# Reshaping a nanobody against an HTH asnC-type protein

A tryptophan near the end of a helix is the landmark of this site, which also includes a neighbouring strand. The target is an HTH asnC-type domain-containing protein from Microbacteriaceae.

Target sequence: MSTTDPEERPEGILAILEEAHEPVALDAIDRRILHILHEDSHISQRALAAKVGLSAPSVAERVARLERTHVIKRHSIEVDWGALGFPMLVVIPMKFAANADPLRIVTELRQIPSLTEILILTGAHDMMARFRVRDHADLQRLLLERIWAIDGLESVETMISLGRVDDAAPLRHILPEDDQTPGRGEGRRGRS

Starting nanobody: EVQLVESGGGLVQPGGSLTLSCAASGFTFSENDMAWYRQAPGKKRELVAGIFDNGYTGYMDSVKGRFTISRDNAKNSVYLQMNSLRAEDTAVYYCATFLRESTGDEFSAVYTRLWGQGTLVTVSS

Structure prediction before any mutation:
Amino acid sequence: MSTTDPEERPEGILAILEEAHEPVALDAIDRRILHILHEDSHISQRALAAKVGLSAPSVAERVARLERTHVIKRHSIEVDWGALGFPMLVVIPMKFAANADPLRIVTELRQIPSLTEILILTGAHDMMARFRVRDHADLQRLLLERIWAIDGLESVETMISLGRVDDAAPLRHILPEDDQTPGRGEGRRGRS
Amino acid sequence: EVQLVESGGGLVQPGGSLTLSCAASGFTFSENDMAWYRQAPGKKRELVAGIFDNGYTGYMDSVKGRFTISRDNAKNSVYLQMNSLRAEDTAVYYCATFLRESTGDEFSAVYTRLWGQGTLVTVSS
């Protein structure tokens, strides 16, 4: 009976997963610029140029290209949700029912003001939504008024985050500065 | 097997009243939130009223003051009292729950949606 659900990838949800899979070519200077901006996005062009050993116009052109190619997607801030009065992070993995319409479900979820993120998943769940709410009573209203109203969900799991541990420098792992081709004049920190 | 069975639908004149009943079996009723949804012809199913396991209730705006949801945990039943019925209340009414299962962790719960078969309410002018 539980295996009567043959639809594991509703057609519409796959359309949302469009991806640009052509990597942008980056040289060592581009990589160093990205690391510096990742640490201090408000650095002046002059200070950035000094750090990479180029003229300010040359750095400005490189940064503009990184923005144009969407390697740098946007400039934004990180907020403290607890300071804003919404300390509770609730994570809700969801499984679609047979014949569900995933585009409609995503559209309905996006109407919920407390929604912060939707991840489309492989595996046992079809998606995961994250919400910022005030307290347990607010979570109960979210479930009653919004989640229960969404047609097409077979099951949901509510999970309350107890804490968060950040990796302070994930860019170092993905985009190491330490070139494995020795013979450069520049000092380098090891990768990893 | 888990079942929800609605009853009490029928034909009624505008301004009339009906009481819908839903008998639940196969799960721990007192630990689960219950709800009534409705689906009018050509429209999507929508939440009408809900009642938490602790007895708190919620209603869609168009039925506040006219409809009352209640539960009787001893009888494993949920009810919808509908008063001052209007033509726009015509729909198939469904009893529903998100069936709650403990994960052994007080900070999470799994819910599986379960629907009844529905009962038709027709309000004819």

All structures and outcomes here were computed by structure prediction, not measured. Numbering is sequential along each chain, not by an antibody scheme, so residues above 125 always belong to the target.

At the start, binder D33, A35, Y37 and F98 surrounded that tryptophan, W148. CDR2 met the same helix, while CDR3 paired backbone to backbone with target E154, V156, T158 and I160. Each variant was built on the best design so far.

## 1. F52L/V110I/T112R

In CDR2, F52 rested on target Q140 and L144. In CDR3, V110 lay against E157, and T112 grazed E154 and S155. The variant was predicted to bind far better, and all three swaps were carried forward.

L52 and I110 kept the same partners, R112 settled against S155, and binder Y56 gained a hydrogen bond to E145. Binder D33 left W148, and L47 left L144. A smaller leucine may have let CDR2 sit more comfortably, but no swap was isolated.

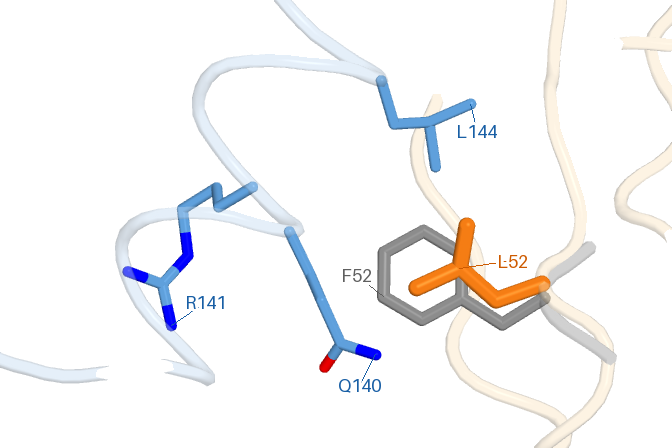
F52L beside target Q140, R141 and L144, with the old side chain gray, the new one orange and target residues blue. Each close-up shows one of several predicted models, with close polar atoms joined by dashes; the text goes by what most predictions agree on, which may be fewer bonds.

## 2. T57Y/R112M/R113T

T57 in CDR2 had no steady partner, and R112 touched target S155. R113 in CDR3 lay on W148 and hydrogen-bonded to the backbone of W148, I150, L153 and E154. Predicted binding was far worse.

The pose shifted, and binder Y111 lost its packing against V156. Y57 brushed L144 and M112 still touched S155, but T113 bonded only to L153 and E154. Threonine was probably too short to reach the helix-end carbonyls that suit arginine.

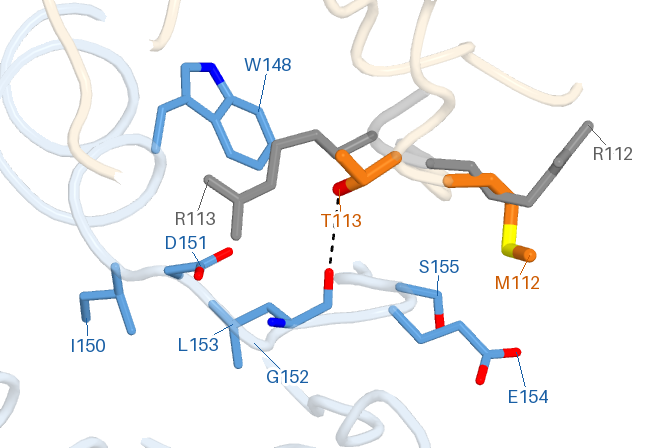
R113T and R112M with target W148 and the stretch from I150 to S155.

## 3. N54D/E101V/Y111H

N54 in CDR2 skimmed target Q140, and E101 in CDR3 had no lasting contact. Y111 packed against W148, V156 and T158 while pairing with the V156 backbone. This variant was predicted to bind much worse.

No reliable pose emerged. The smaller, more polar histidine may have bridged helix and strand poorly, although the other swaps could have contributed.

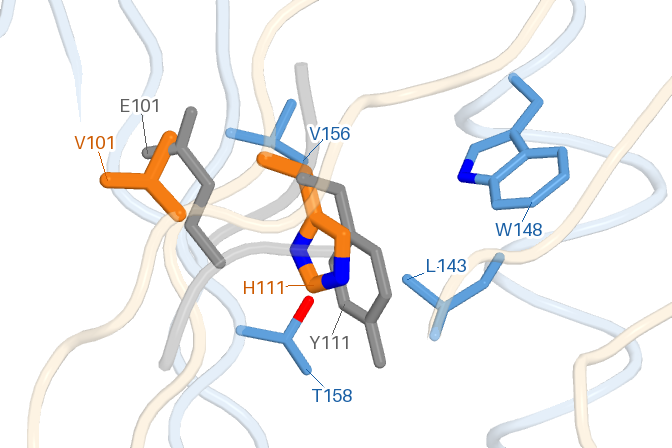
Y111H and E101V, shown with target L143, W148, V156 and T158.

## 4. G50R/T103V/Y111F

G50 in CDR2 lightly touched target L144, T103 in CDR3 grazed E157, and Y111 spanned W148 and the strand. Modelled binding fell sharply.

The nanobody could not be placed with confidence. Arginine may have crowded the space glycine left open, or the tyrosine hydroxyl may have mattered.

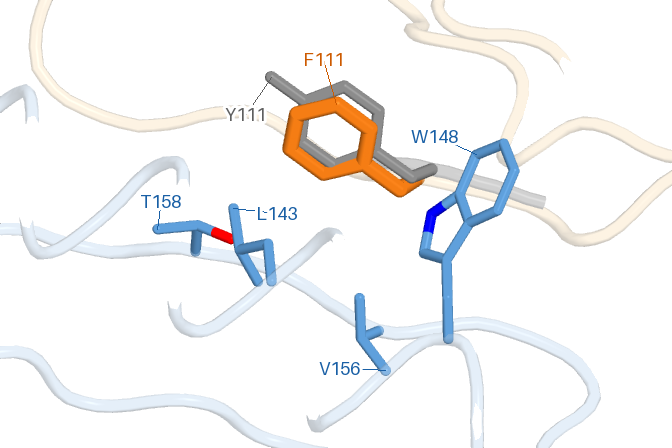
Y111F among target L143, W148, V156 and T158.

## 5. L52F/F98E/A109S

L52 contacted target Q140 and L144. In CDR3, F98 leaned on W148 and A109 paired with the T158 backbone. The prediction was for far worse binding.

There was no dependable pose. Since the starting design had docked with F52, a likelier cause was putting charged glutamate against the tryptophan ring.

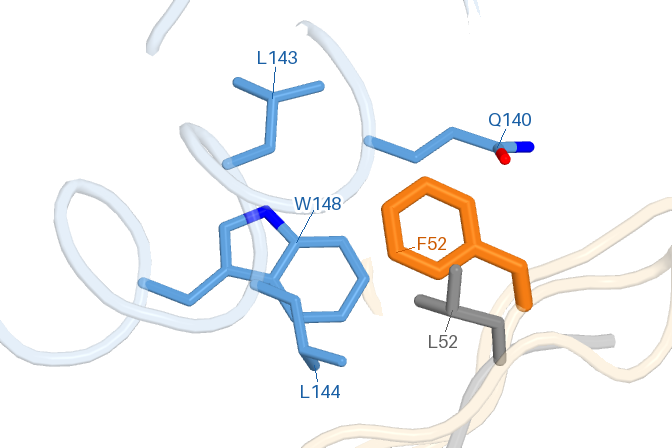
L52F near target Q140, L143, L144 and W148.

## 6. L52K/Y111F/R112G

L52 sat on target Q140 and L144, Y111 on W148, V156 and T158, and R112 on S155. The result was predicted to bind far worse.

Its placement was uncertain. Lysine brought charge toward a hydrophobic leucine, phenylalanine removed a hydroxyl, and glycine may have loosened the CDR3 strand. Any of these could have hurt.

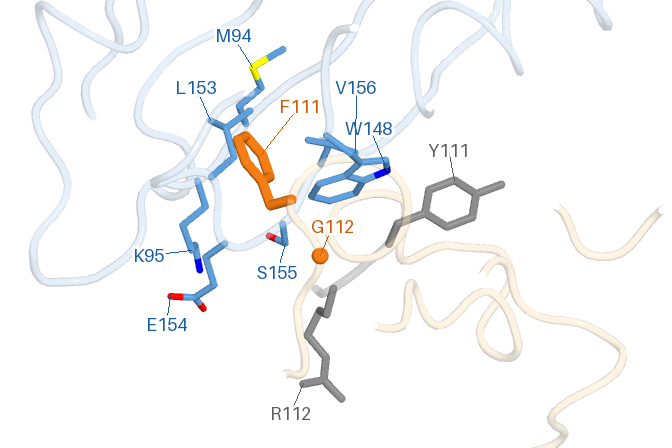
Y111F and R112G, with the variant laid onto the earlier design's pose, near target W148 and L153 to V156.

## 7. Y56H/T57K/G58Y

In CDR2, Y56 covered target R141 and L144 and hydrogen-bonded to E145. T57 had no steady contact, and G58 just reached L144 and E145. Computed binding was much worse.

Neither H56 nor K57 held a contact, while Y58 lay on L144. Binder Y37 moved its hydrogen bond from the W148 backbone to that of L144, L47 traded A149 for L144 and E145, and L52 left Q140. The new ring apparently rearranged the helix contacts without replacing what Y56 had supplied.

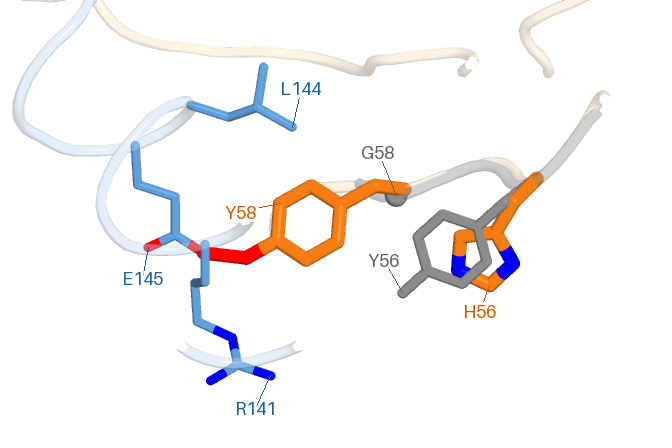
G58Y and Y56H, with the old binder laid onto the new pose, beside target R141, L144 and E145.

## 8. Y56I/T57S/R113L

Y56 engaged target R141, L144 and E145, T57 had no regular partner, and R113 bonded to the backbone around the helix end. This combination was predicted to bind far worse.

I56 and S57 only grazed L144, and L113 kept just its backbone pairing with E154. New packing of binder K44 on target R104, and of binder L47 on W148, did not compensate. Aliphatic side chains cannot donate hydrogen bonds, which probably explained part of the loss.

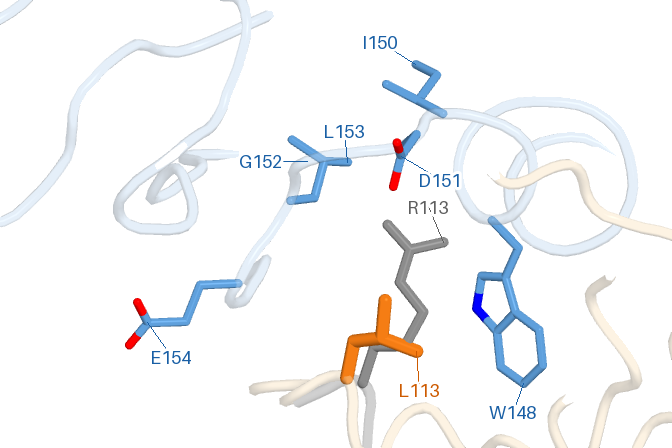
R113L with target W148 and I150 to E154.

## 9. L52A/G58A/A109S

L52 touched target Q140 and L144, G58 skimmed L144 and E145, and A109 paired with T158. Predicted binding was about the same, and the swaps were not kept.

A52 retained only Q140, but A58 packed against L144 and E145, and S109 preserved the backbone pairing. Binder D33 gained contacts with L144 and W148, and N54 bonded to Q140, while R113 lost its W148 packing and L153 bond. Gains and losses plausibly cancelled.

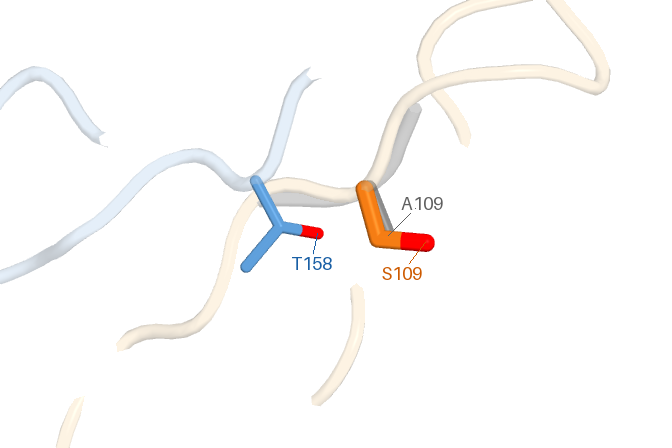
A109S opposite target T158.

## 10. G58S/D105S/F107Y

G58 lay at the edge of target L144 and E145. In CDR3, D105 had no steady partner and F107 rested on L162. The variant was predicted to bind better and became the best design so far.

S58 packed against E145, and S105 stayed free. Y107 kept L162 and made a backbone hydrogen bond with I160, as F107 had in the starting design. A snugger fit may have helped, as might removing negative charge near an acidic site, but the effects were not separated.

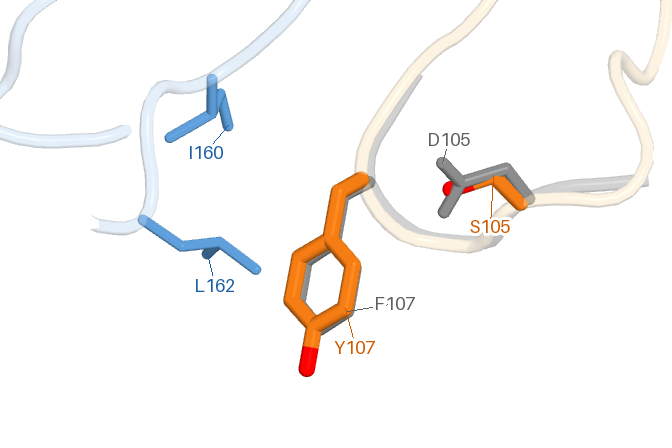
F107Y and D105S, shown with target I160 and L162.

## 11. S58Y/F98M/A109L

S58 touched target E145, F98 lay on W148, and A109 paired with T158. Binding was predicted to be far worse.

No trustworthy pose was found. Bulky residues at two small positions may have caused crowding, and methionine lacked the flat ring that had met W148.

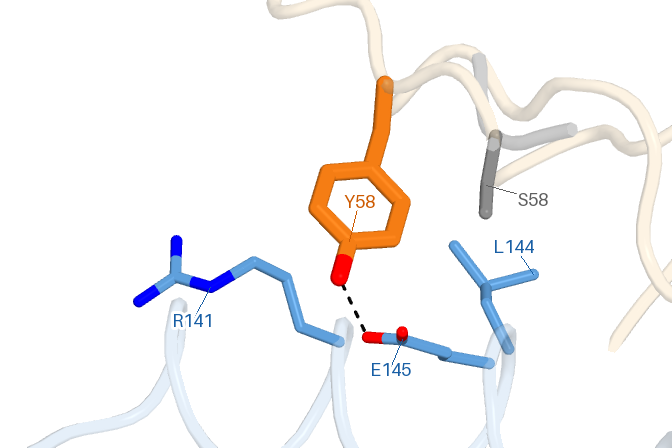
S58Y beside target R141, L144 and E145.

## 12. G50R/F98L/Y111W

G50 brushed target L144, while F98 and Y111 both contacted W148, with Y111 also reaching V156 and T158. The variant was expected to bind much worse.

Its pose was unresolved. Resizing both aromatic partners may have spoiled the fit around W148, and arginine at 50 was again a possible obstruction.

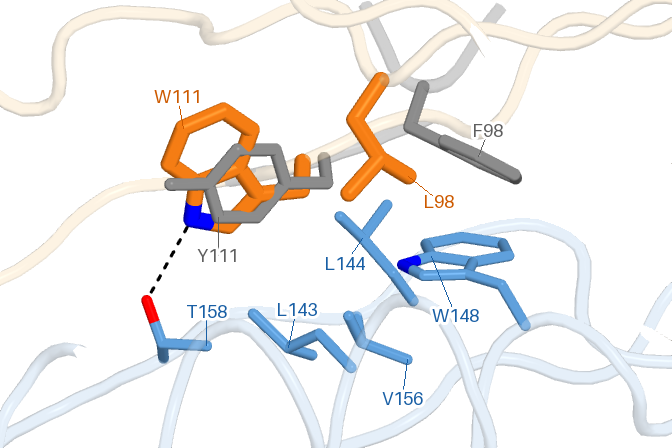
Y111W and F98L among target L143, L144, W148, V156 and T158.

## 13. I51L/L52I/F98R

I51 in CDR2 scarcely met target L144, L52 rested on Q140 and L144, and F98 on W148. Predicted binding dropped steeply.

With no reliable pose, contacts could not explain the result. Losing F98 was a reasonable suspect, since every variant replacing it had fared this way.

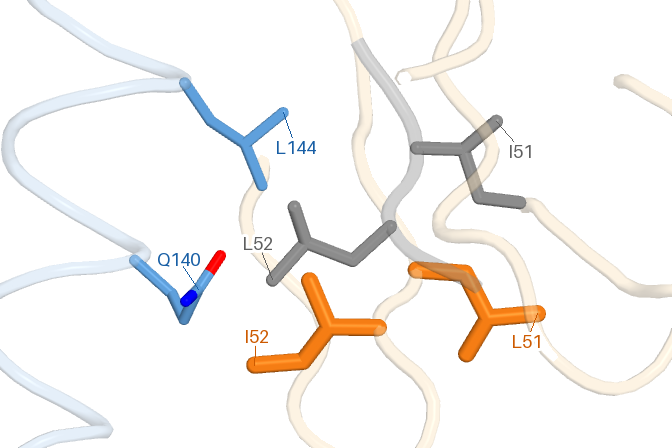
L52I and I51L near target Q140 and L144.

## 14. I110T/Y111H/R112K

I110 lay against target E157, Y111 against W148, V156 and T158, and R112 against S155. This variant was predicted to bind worse.

T110 only skimmed V156 and E157. H111 kept the V156 backbone bond but lost the tyrosine's packing. K112 touched E154 and S155, and binder T103 reached E157. The strand stayed paired, so thinner side-chain packing was the likely cost.

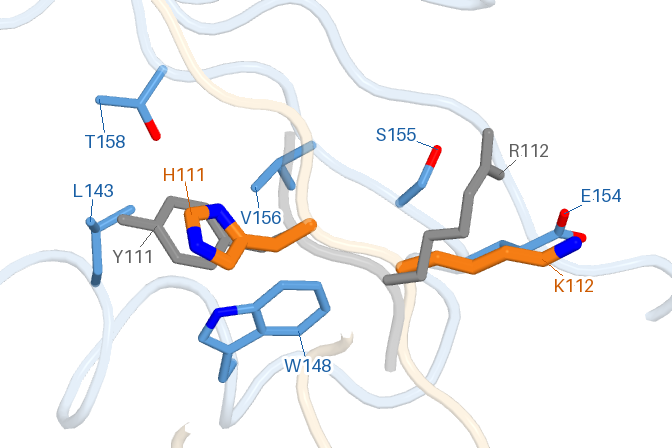
Y111H and R112K with target W148, E154, S155, V156 and T158.

## 15. S58G/I110V/R112F

S58 contacted target E145, I110 met E157, and R112 met S155. Modelled binding came out far worse.

G58 lost E145 and merely grazed L144. V110 and F112 kept the same partners, and binder N54 gained a hydrogen bond to Q140. These modest changes did not explain so large a drop, though losing positive charge near E154 and E157 may have contributed.

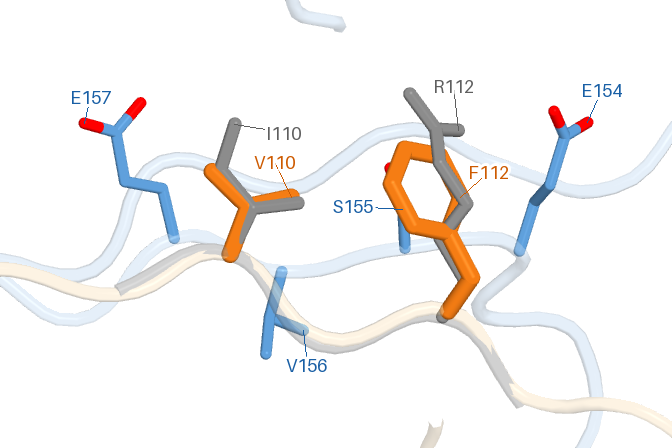
I110V and R112F along target E154 to E157.

## The best design and what the target wants

Variant 10 was the best overall, carrying F52L/G58S/D105S/F107Y/V110I/T112R. It was predicted to bind far better than the start, with moderate confidence in the modelled interface.

Final sequence: EVQLVESGGGLVQPGGSLTLSCAASGFTFSENDMAWYRQAPGKKRELVAGILDNGYTSYMDSVKGRFTISRDNAKNSVYLQMNSLRAEDTAVYYCATFLRESTGSEYSAIYRRLWGQGTLVTVSS

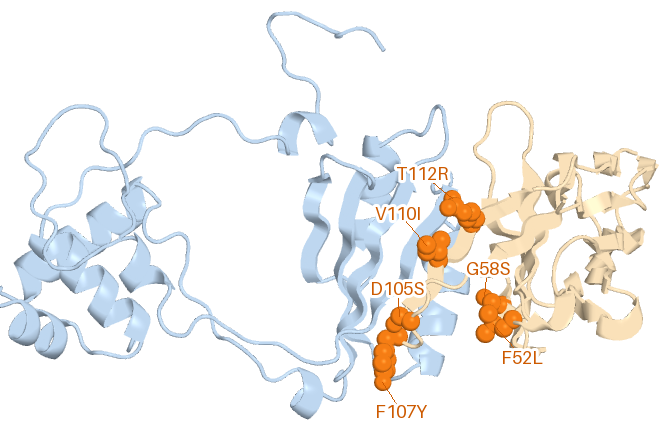
The final complex, with the target pale blue, the binder pale orange and side chains that differ from the start as orange spheres.

Because swaps always came in groups, preferences at single positions are inferences. The predictions favored a CDR3 whose residues 107 to 113 paired with the target strand, with Y107 on L162, I110 on E157 and a positive R112 over S155. Around target W148, they favored aromatic F98 and Y111, plus the long hydrogen-bond donor R113 at the helix end.

Along the helix, they favored a modest aliphatic residue at 52, tyrosine at 56 and a small side chain at 58. The framework added Y37 at the W148 backbone, L47 on A149 and a salt bridge from K44 to target E108.

The changes to avoid, on these predictions, were bulk at 50 or 58, loss of the charge at 112, and replacement of Y56, F98, Y111 or R113.